# Substitutions in a minibinder against a DUF4258 protein

The target was a DUF4258 domain-containing protein from Chromatiaceae.

Target sequence: MSSHAEEEMLDDNLERKDIENAILKGKIDKKMAHDERGTRYRIEGPVRDGRLIHVICRFRENSNLIIITVYAL

Starting minibinder: GSLFVGYDEKDKLFAVLYFEGLNVNVYAAKTIEDLLKKAKKNKKAYKKLKKIYEKVKSSGLKPKFVGSDSAFIQLAIIAAAQQ

Structure prediction before any mutation:
């Protein structure tokens, strides 16, 4: 699952609503090719306290998106 | 989880993101009716989307639009291409 991303959220004092806000208001600023797991997308977006964060995600087989890594800049 | 609805006027595409923690369901379709049909795969998402649809239908207002270059819309376009 994404326990790594949850630990990173704690380290940077981020909540689920911060991730939501960054995806809603941010942009995909990088596409990273990946042979076995598919393309990863990096989103840079704002959170409510004014920081910028990166959200790294990829699609599973259908429309499900998995958040892999999150960190504040 | 939180559910967000948008409409991309460029591609004439309705989009939904439904957050279940760090797992996000993404649905996209040309009509709200088709969007509801796709959302049935997740009962919680469907209930939330249906409430929004009935509110919009009765008031005549469209769902709030999120800009076409946002990560939200970009993800919806990618998901639609994979469906």
């Amino acid at each position: 699952m994404s326990s790594h991303a949850e630990e990173e959220m704690l380290d940077d004092n981020l909540e689920r609503k911060d991730i939501e806000n960054a995806i809603l208001k941010g942009k995909i600023d990088k596409k990273m090719a990946h042979d076995e797991r598919g393309t990863r997308y990096r989103i840079e977006g704002p959170v409510r306290d004014g920081r910028l964060i990166h959200v790294i995600c990829r699609f599973r087989e259908n429309s499900n998106l998995i958040i892999i890594t999150v960190y504040a800049l | 989880g939180s559910l967000f609805v948008g409409y991309d006027e460029k591609d004439k595409l309705f989009a939904v993101l439904y957050f279940e923690g760090l797992n996000v369901n993404v649905y996209a379709a040309k009509t709200i009716e088709d969007l509801l049909k796709k959302a049935k795969k997740n009962k919680k998402a469907y209930k939330k989307l249906k409430k929004i649809y009935e509110k919009v239908k009765s008031s005549g207002l469209k769902p709030k639009f999120v800009g076409s270059d946002s990560a939200f819309i970009q993800l919806a376009i990618i998901a639609a291409a994979q469906q």

Every structure and binding outcome here came from computation, not experiment.

## F4E, G21S and L75F

Binding after F4E, G21S and L75F was predicted to be weaker than at the start. The binder's Phe4 had rested against target Glu20 and Leu24, whereas Glu4 kept only Leu24, perhaps repelled by Glu20. Ser21 gained a hydrogen bond to target Arg16 and Phe75 reached more target residues, but binder Gln74 lost its bond to the target's Ile28 backbone. The start remained the running best.

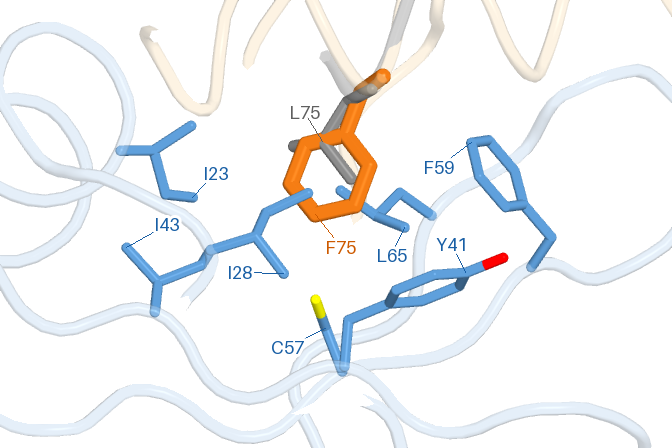
L75F near target Ile28, Tyr41 and Phe59, with the old side chain gray, the new one orange and target residues blue. In every panel, a dashed line is a polar contact in that particular model; the text counts only contacts that most of the models share.

## N25D, I32A and A80F

For N25D, I32A and A80F, the predicted effect on binding was favorable. On the binder's third strand, Asn25 had only grazed target Ser63 and Asn64, while Asp25 hydrogen-bonded to Asn64. Binder Tyr27 also settled against target Ser63. Positions 32 and 80 made no lasting contact, so the new bond was a plausible, though unisolated, cause. This candidate became the running best.

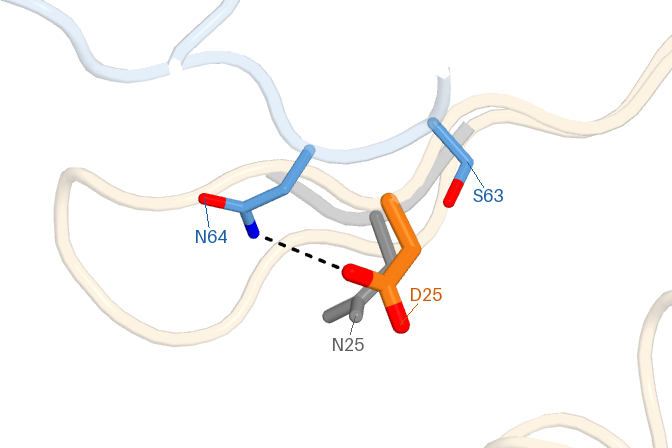
N25D beside target Ser63 and Asn64.

## F19M, V24E and A71Y

Against the running best, F19M, V24E and A71Y sharply lowered predicted affinity. No reliable bound structure emerged. Previously, binder Phe19 had touched target Glu20 and Ile23, Val24 had paired with target Leu65, and Ala71 had nestled among target Ile23, Lys27 and Ile43. A charge beside leucine, or a ring in alanine's space, may have been disruptive.

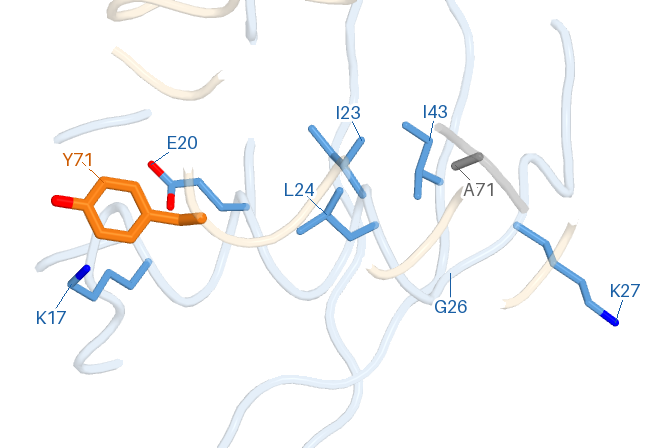
A71Y laid onto the earlier pose, near target Ile23, Gly26, Lys27 and Ile43.

## F4M, F19I and V26M

Modelled binding after F4M, F19I and V26M was much weaker, and the candidate could not be placed with confidence. The binder's Phe4 and Phe19 had together covered Glu20, Ile23 and Leu24 on a target helix, while Val26 had met target Phe59. All the replacements were hydrophobic, suggesting that shape mattered as well as greasiness.

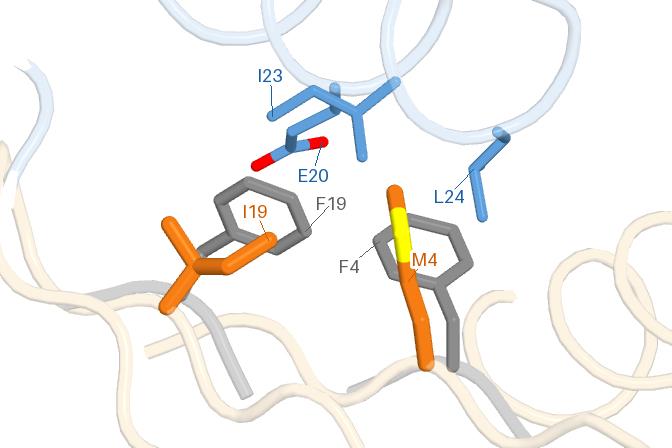
F4M and F19I laid onto the earlier pose, near target Glu20, Ile23 and Leu24.

## D25L, A71Q and F72T

The computed effect of D25L, A71Q and F72T was strongly unfavorable for binding. Binder Gln71 found hydrogen bonds to the backbone of target Ile23 and Ile28, but Ala71's backbone bond to target Gly26 and Phe72's to Ile23 disappeared. Leu25 could only lean on target Asn64, and binder Val26 lost its backbone bond to target Ser63. The new bonds apparently did not repay the losses.

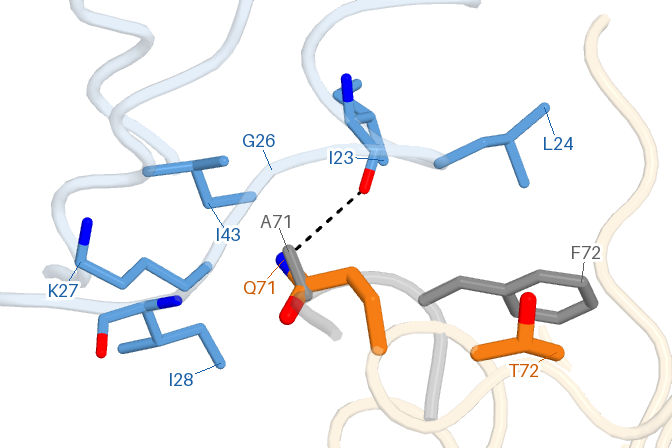
A71Q and F72T near target Ile23, Leu24, Gly26 and Ile28.

## A71L, L75K and A79V

Relative to the running best, A71L, L75K and A79V greatly reduced expected affinity. In the binder's third helix, Leu75 had sat against target Ile28, Phe59 and Leu65. Lys75 gave up that patch, probably because its charge suited it poorly. Leu71 merely brushed the target, and the backbone bonds from binder positions 71 and 72 vanished. Val79 still met target Phe59.

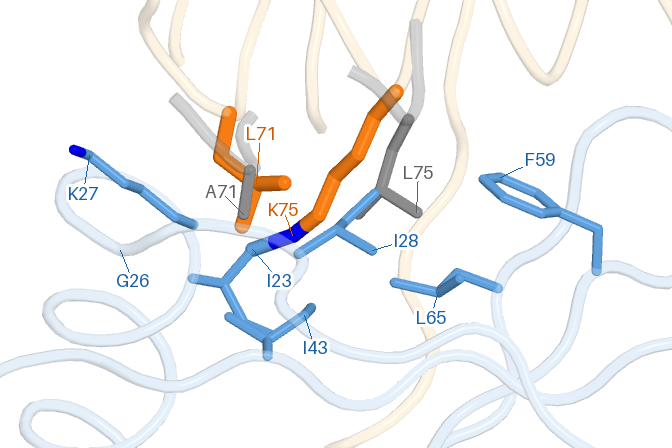
L75K and A71L near target Gly26, Ile28, Phe59 and Leu65.

## V24T, D69Q and L75F

Binding after V24T, D69Q and L75F was predicted to be far weaker. Binder Thr24 kept the backbone bond to target Leu65 but lost valine's packing there, and Gln69 surrendered a salt bridge to target Lys27. Phe75 again added target Tyr41, Ile43 and Cys57, and again belonged to a losing candidate, so wider contact was no guarantee of improvement.

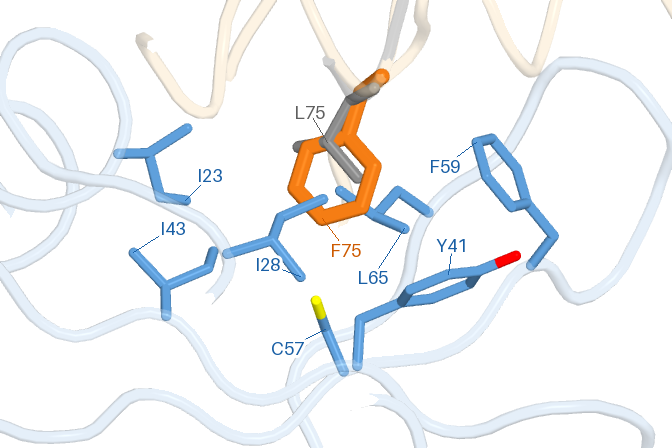
L75F among target Ile28, Tyr41, Ile43, Cys57, Phe59 and Leu65.

## A71S, I78K and Q82R

For A71S, I78K and Q82R, the predicted effect on binding was about neutral. Binder Ser71, presumably small enough to fit, preserved the backbone bond to target Gly26 and added hydrogen bonds to the Ile23 and Gly26 backbone. Lys78 still lay against target Tyr41 and Phe59, and Arg82 reached Phe59. However, binder Val26 left Phe59 and Gln74 lost its hydrogen bond. The substitutions were not kept.

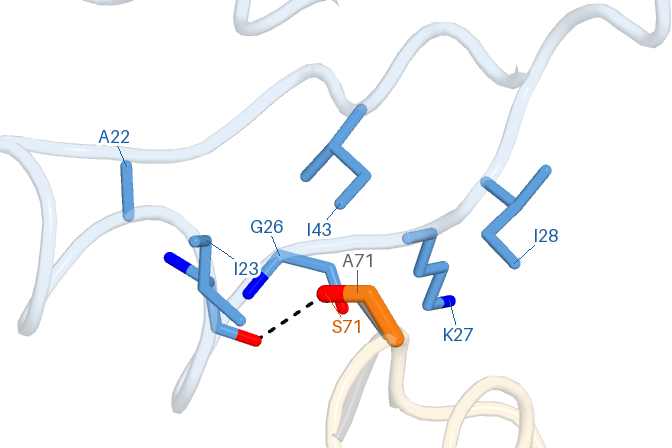
A71S near target Ile23, Gly26, Lys27 and Ile43.

## V26T, F65H and Q82V

With the running best as the baseline, V26T, F65H and Q82V lowered computed affinity steeply. Binder Val26 had contacted target Phe59 and bonded to the Ser63 backbone. Threonine, similar in shape but polar, hardly engaged either, hinting that this spot disfavored a hydroxyl. Val82 lost a hydrogen bond to target Asn62, and His65 lacked even phenylalanine's faint touch on target Leu24.

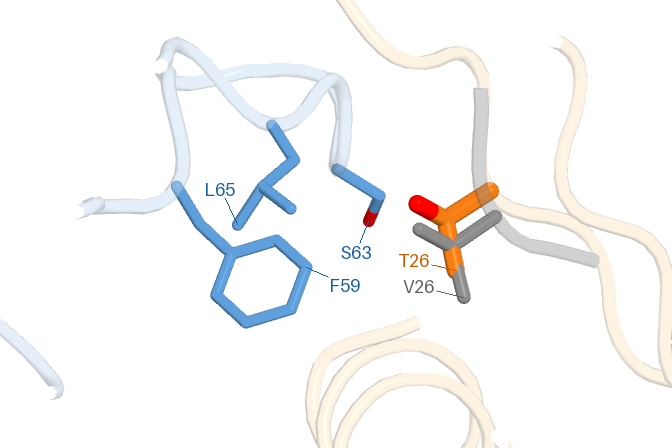
V26T beside target Phe59, Ser63 and Leu65.

## V24I, D25Y and Q82N

Predicted binding after V24I, D25Y and Q82N was about the same. Binder Ile24 stayed paired with target Leu65 and extended to Ile67, while binder Leu22 lost its hold on Ile67. Tyr25 traded the hydrogen bond to target Asn64 for packing, and Asn82 made no stable contact. Gains and losses seemed to cancel, and the running best stood.

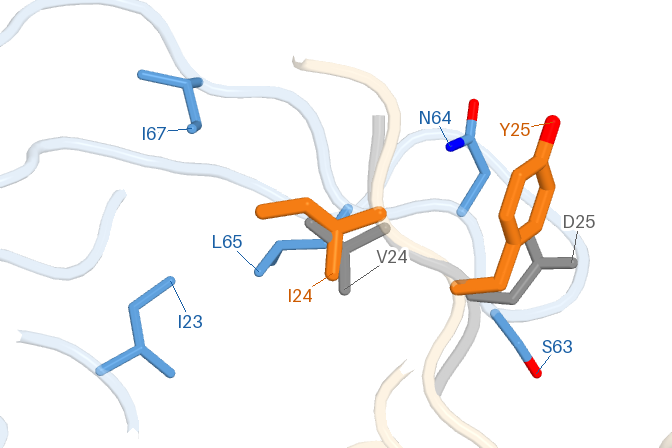
V24I and D25Y near target Asn64, Leu65 and Ile67.

## L22I, A71F and F72Y

The modelled effect of L22I, A71F and F72Y was highly unfavorable for binding. Binder Phe71 spread across the target, but the backbone bonds from positions 71 and 72 to target Gly26 and Ile23 were gone, as though the added bulk held the helix away. In a binder loop, Ile22 kept its backbone bond but shifted its packing from target Ala5 and Ile67 to Ile66.

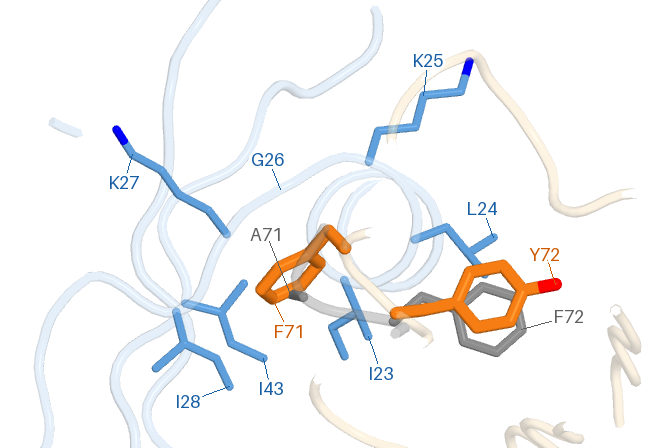
A71F and F72Y near target Ile23, Leu24, Gly26 and Lys27.

## Y27F, S58G and I77R

Compared with the running best, Y27F, S58G and I77R raised predicted affinity. The contacts did not explain why. Binder Tyr27 had touched target Ser63, Phe27 no longer did, and positions 58 and 77 had no persistent partner on the target before or after. All three substitutions were carried forward in the new running best.

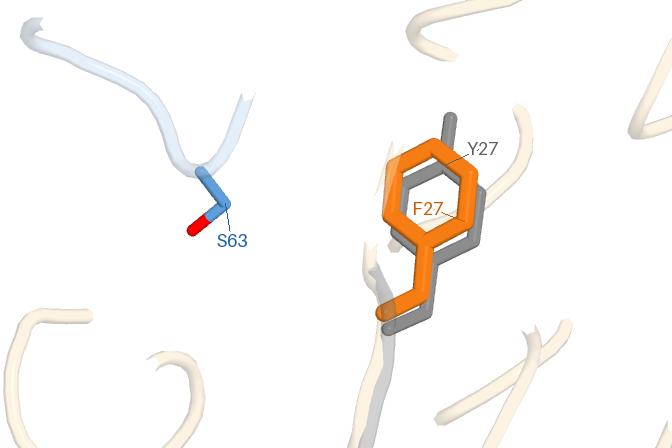
Y27F near target Ser63.

## G60D, K64V and Q82N

Binding after G60D, K64V and Q82N was computed to be essentially unchanged. The binder's loop positions 60 and 64 did not engage the target, and Asn82 gave up only a glancing contact with target Phe59. Binder Phe65 came off target Leu24 at little apparent cost. This candidate was set aside.

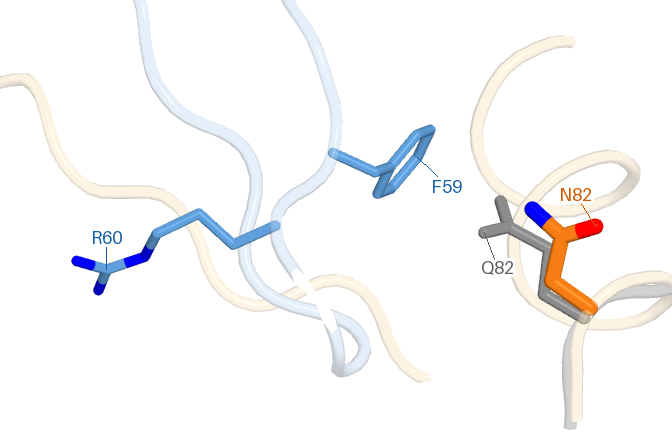
Q82N near target Phe59 and Arg60.

## G6N, K38L and V66A

For G6N, K38L and V66A, the expected effect on binding was roughly neutral. None of these positions held a steady contact in either form, which may explain the tolerance. Elsewhere, binder Leu22 lost target Met9 and binder Phe65 lost target Leu24. The running best was retained.

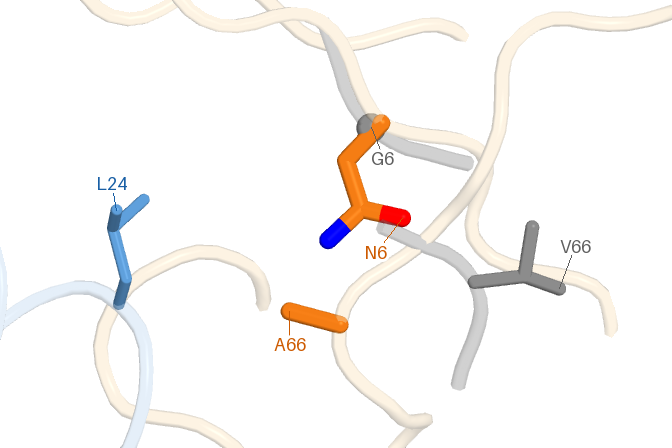
V66A and G6N with target Leu24, the old binder laid onto the new pose.

## V24Y, V26S and Q74D

Against the running best, V24Y, V26S and Q74D cut predicted affinity severely, leaving no trustworthy bound arrangement. The binder's valines had paired its third strand with target Leu65 and Ser63, and Gln74 had bonded to the target's Ile28 backbone. Making one valine bulky and the other small and polar may have undermined that pairing.

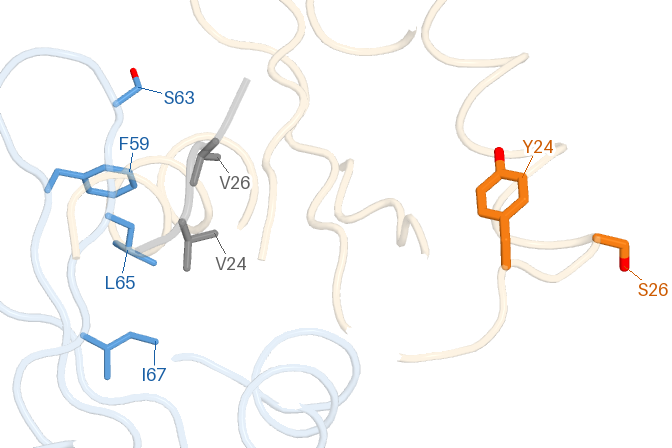
V24Y and V26S laid onto the earlier pose, near target Phe59, Ser63, Leu65 and Ile67.

## V26I, S70Q and L75M

Modelled binding after V26I, S70Q and L75M was weaker. Binder Ile26 and Met75 kept their predecessors' contacts and added target Leu65 and Tyr41, respectively, while position 70 still only skimmed the surface. The contacts offered no clear reason, although a poorer fit around target Phe59 was possible.

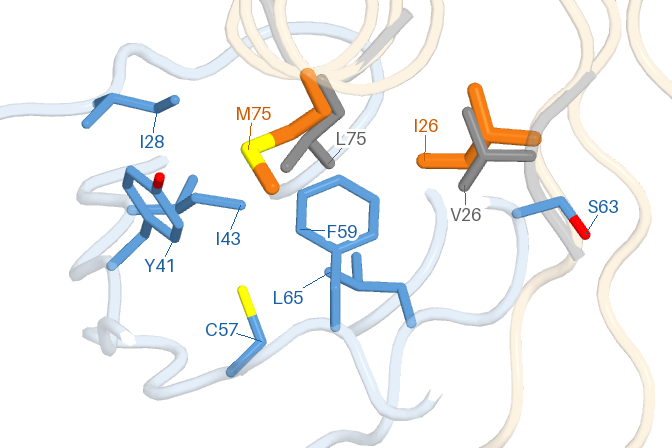
L75M and V26I near target Ile28, Tyr41, Phe59 and Leu65.

## F4L, Q74D and A79Y

The predicted effect of F4L, Q74D and A79Y was unfavorable for binding. Binder Leu4 lost most of the ring's contact with target Glu20 and Leu24. Asp74, shorter and lacking glutamine's amide donor, no longer bonded to the target's Ile28 backbone. Tyr79 added target Ser63, but binder Asp25 lost its bond to target Asn64. The running best held.

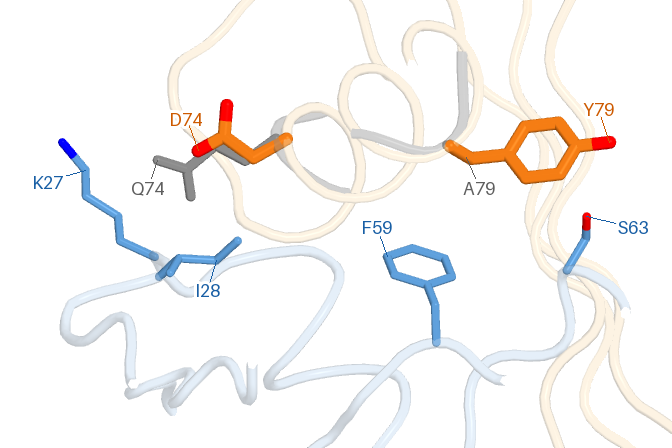
A79Y and Q74D near target Lys27, Ile28, Phe59 and Ser63.

## The final design and what the target favored

The best design overall carried N25D, Y27F, I32A, S58G, I77R and A80F. It was predicted to bind better than the start, with a confidently modelled interface.

Final sequence: GSLFVGYDEKDKLFAVLYFEGLNVDVFAAKTAEDLLKKAKKNKKAYKKLKKIYEKVKGSGLKPKFVGSDSAFIQLARIAFAQQ

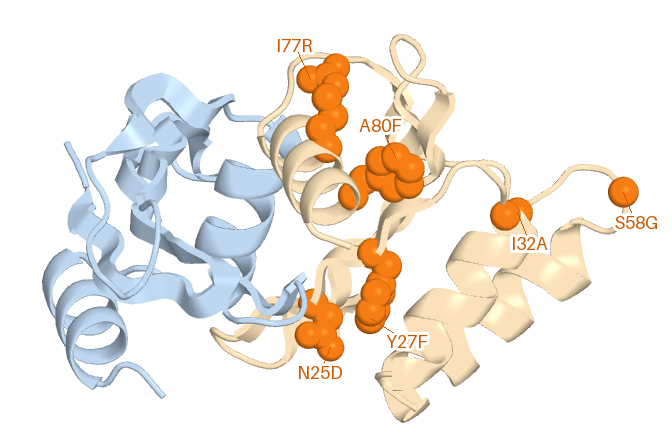
The final complex, with the target pale blue, the binder pale orange and side chains changed from the start as orange spheres.

Because substitutions always came in groups, the lessons for single positions remained inferences. The predictions favored a binder strand paired with the target's Ser63 to Ile67 stretch, using Leu22 in the preceding loop, valine or isoleucine at 24, and valine at 26. Binder Asp25 supplied a hydrogen bond to target Asn64, though tyrosine was tolerated. Against the target helix bearing Glu20, Ile23 and Leu24, they favored the binder's aromatic Phe4, Phe19 and Phe72.

In the binder's third helix, they favored alanine or serine at 71, allowing close backbone contact, Gln74 to bond to target Ile28, and Leu75 on the hydrophobic patch of target Ile28, Phe59 and Leu65. Binder Ile78 and Ala79 also covered Phe59, with lysine tolerated at 78, and position 82 accepted arginine or asparagine.

The predictions argued against bulk at binder position 71, polar side chains at 24 or 26, exchanging Leu75 or Val26 even for other hydrophobic residues, and replacing Phe4, Phe19 or Phe72. Both improving candidates left all of those positions intact.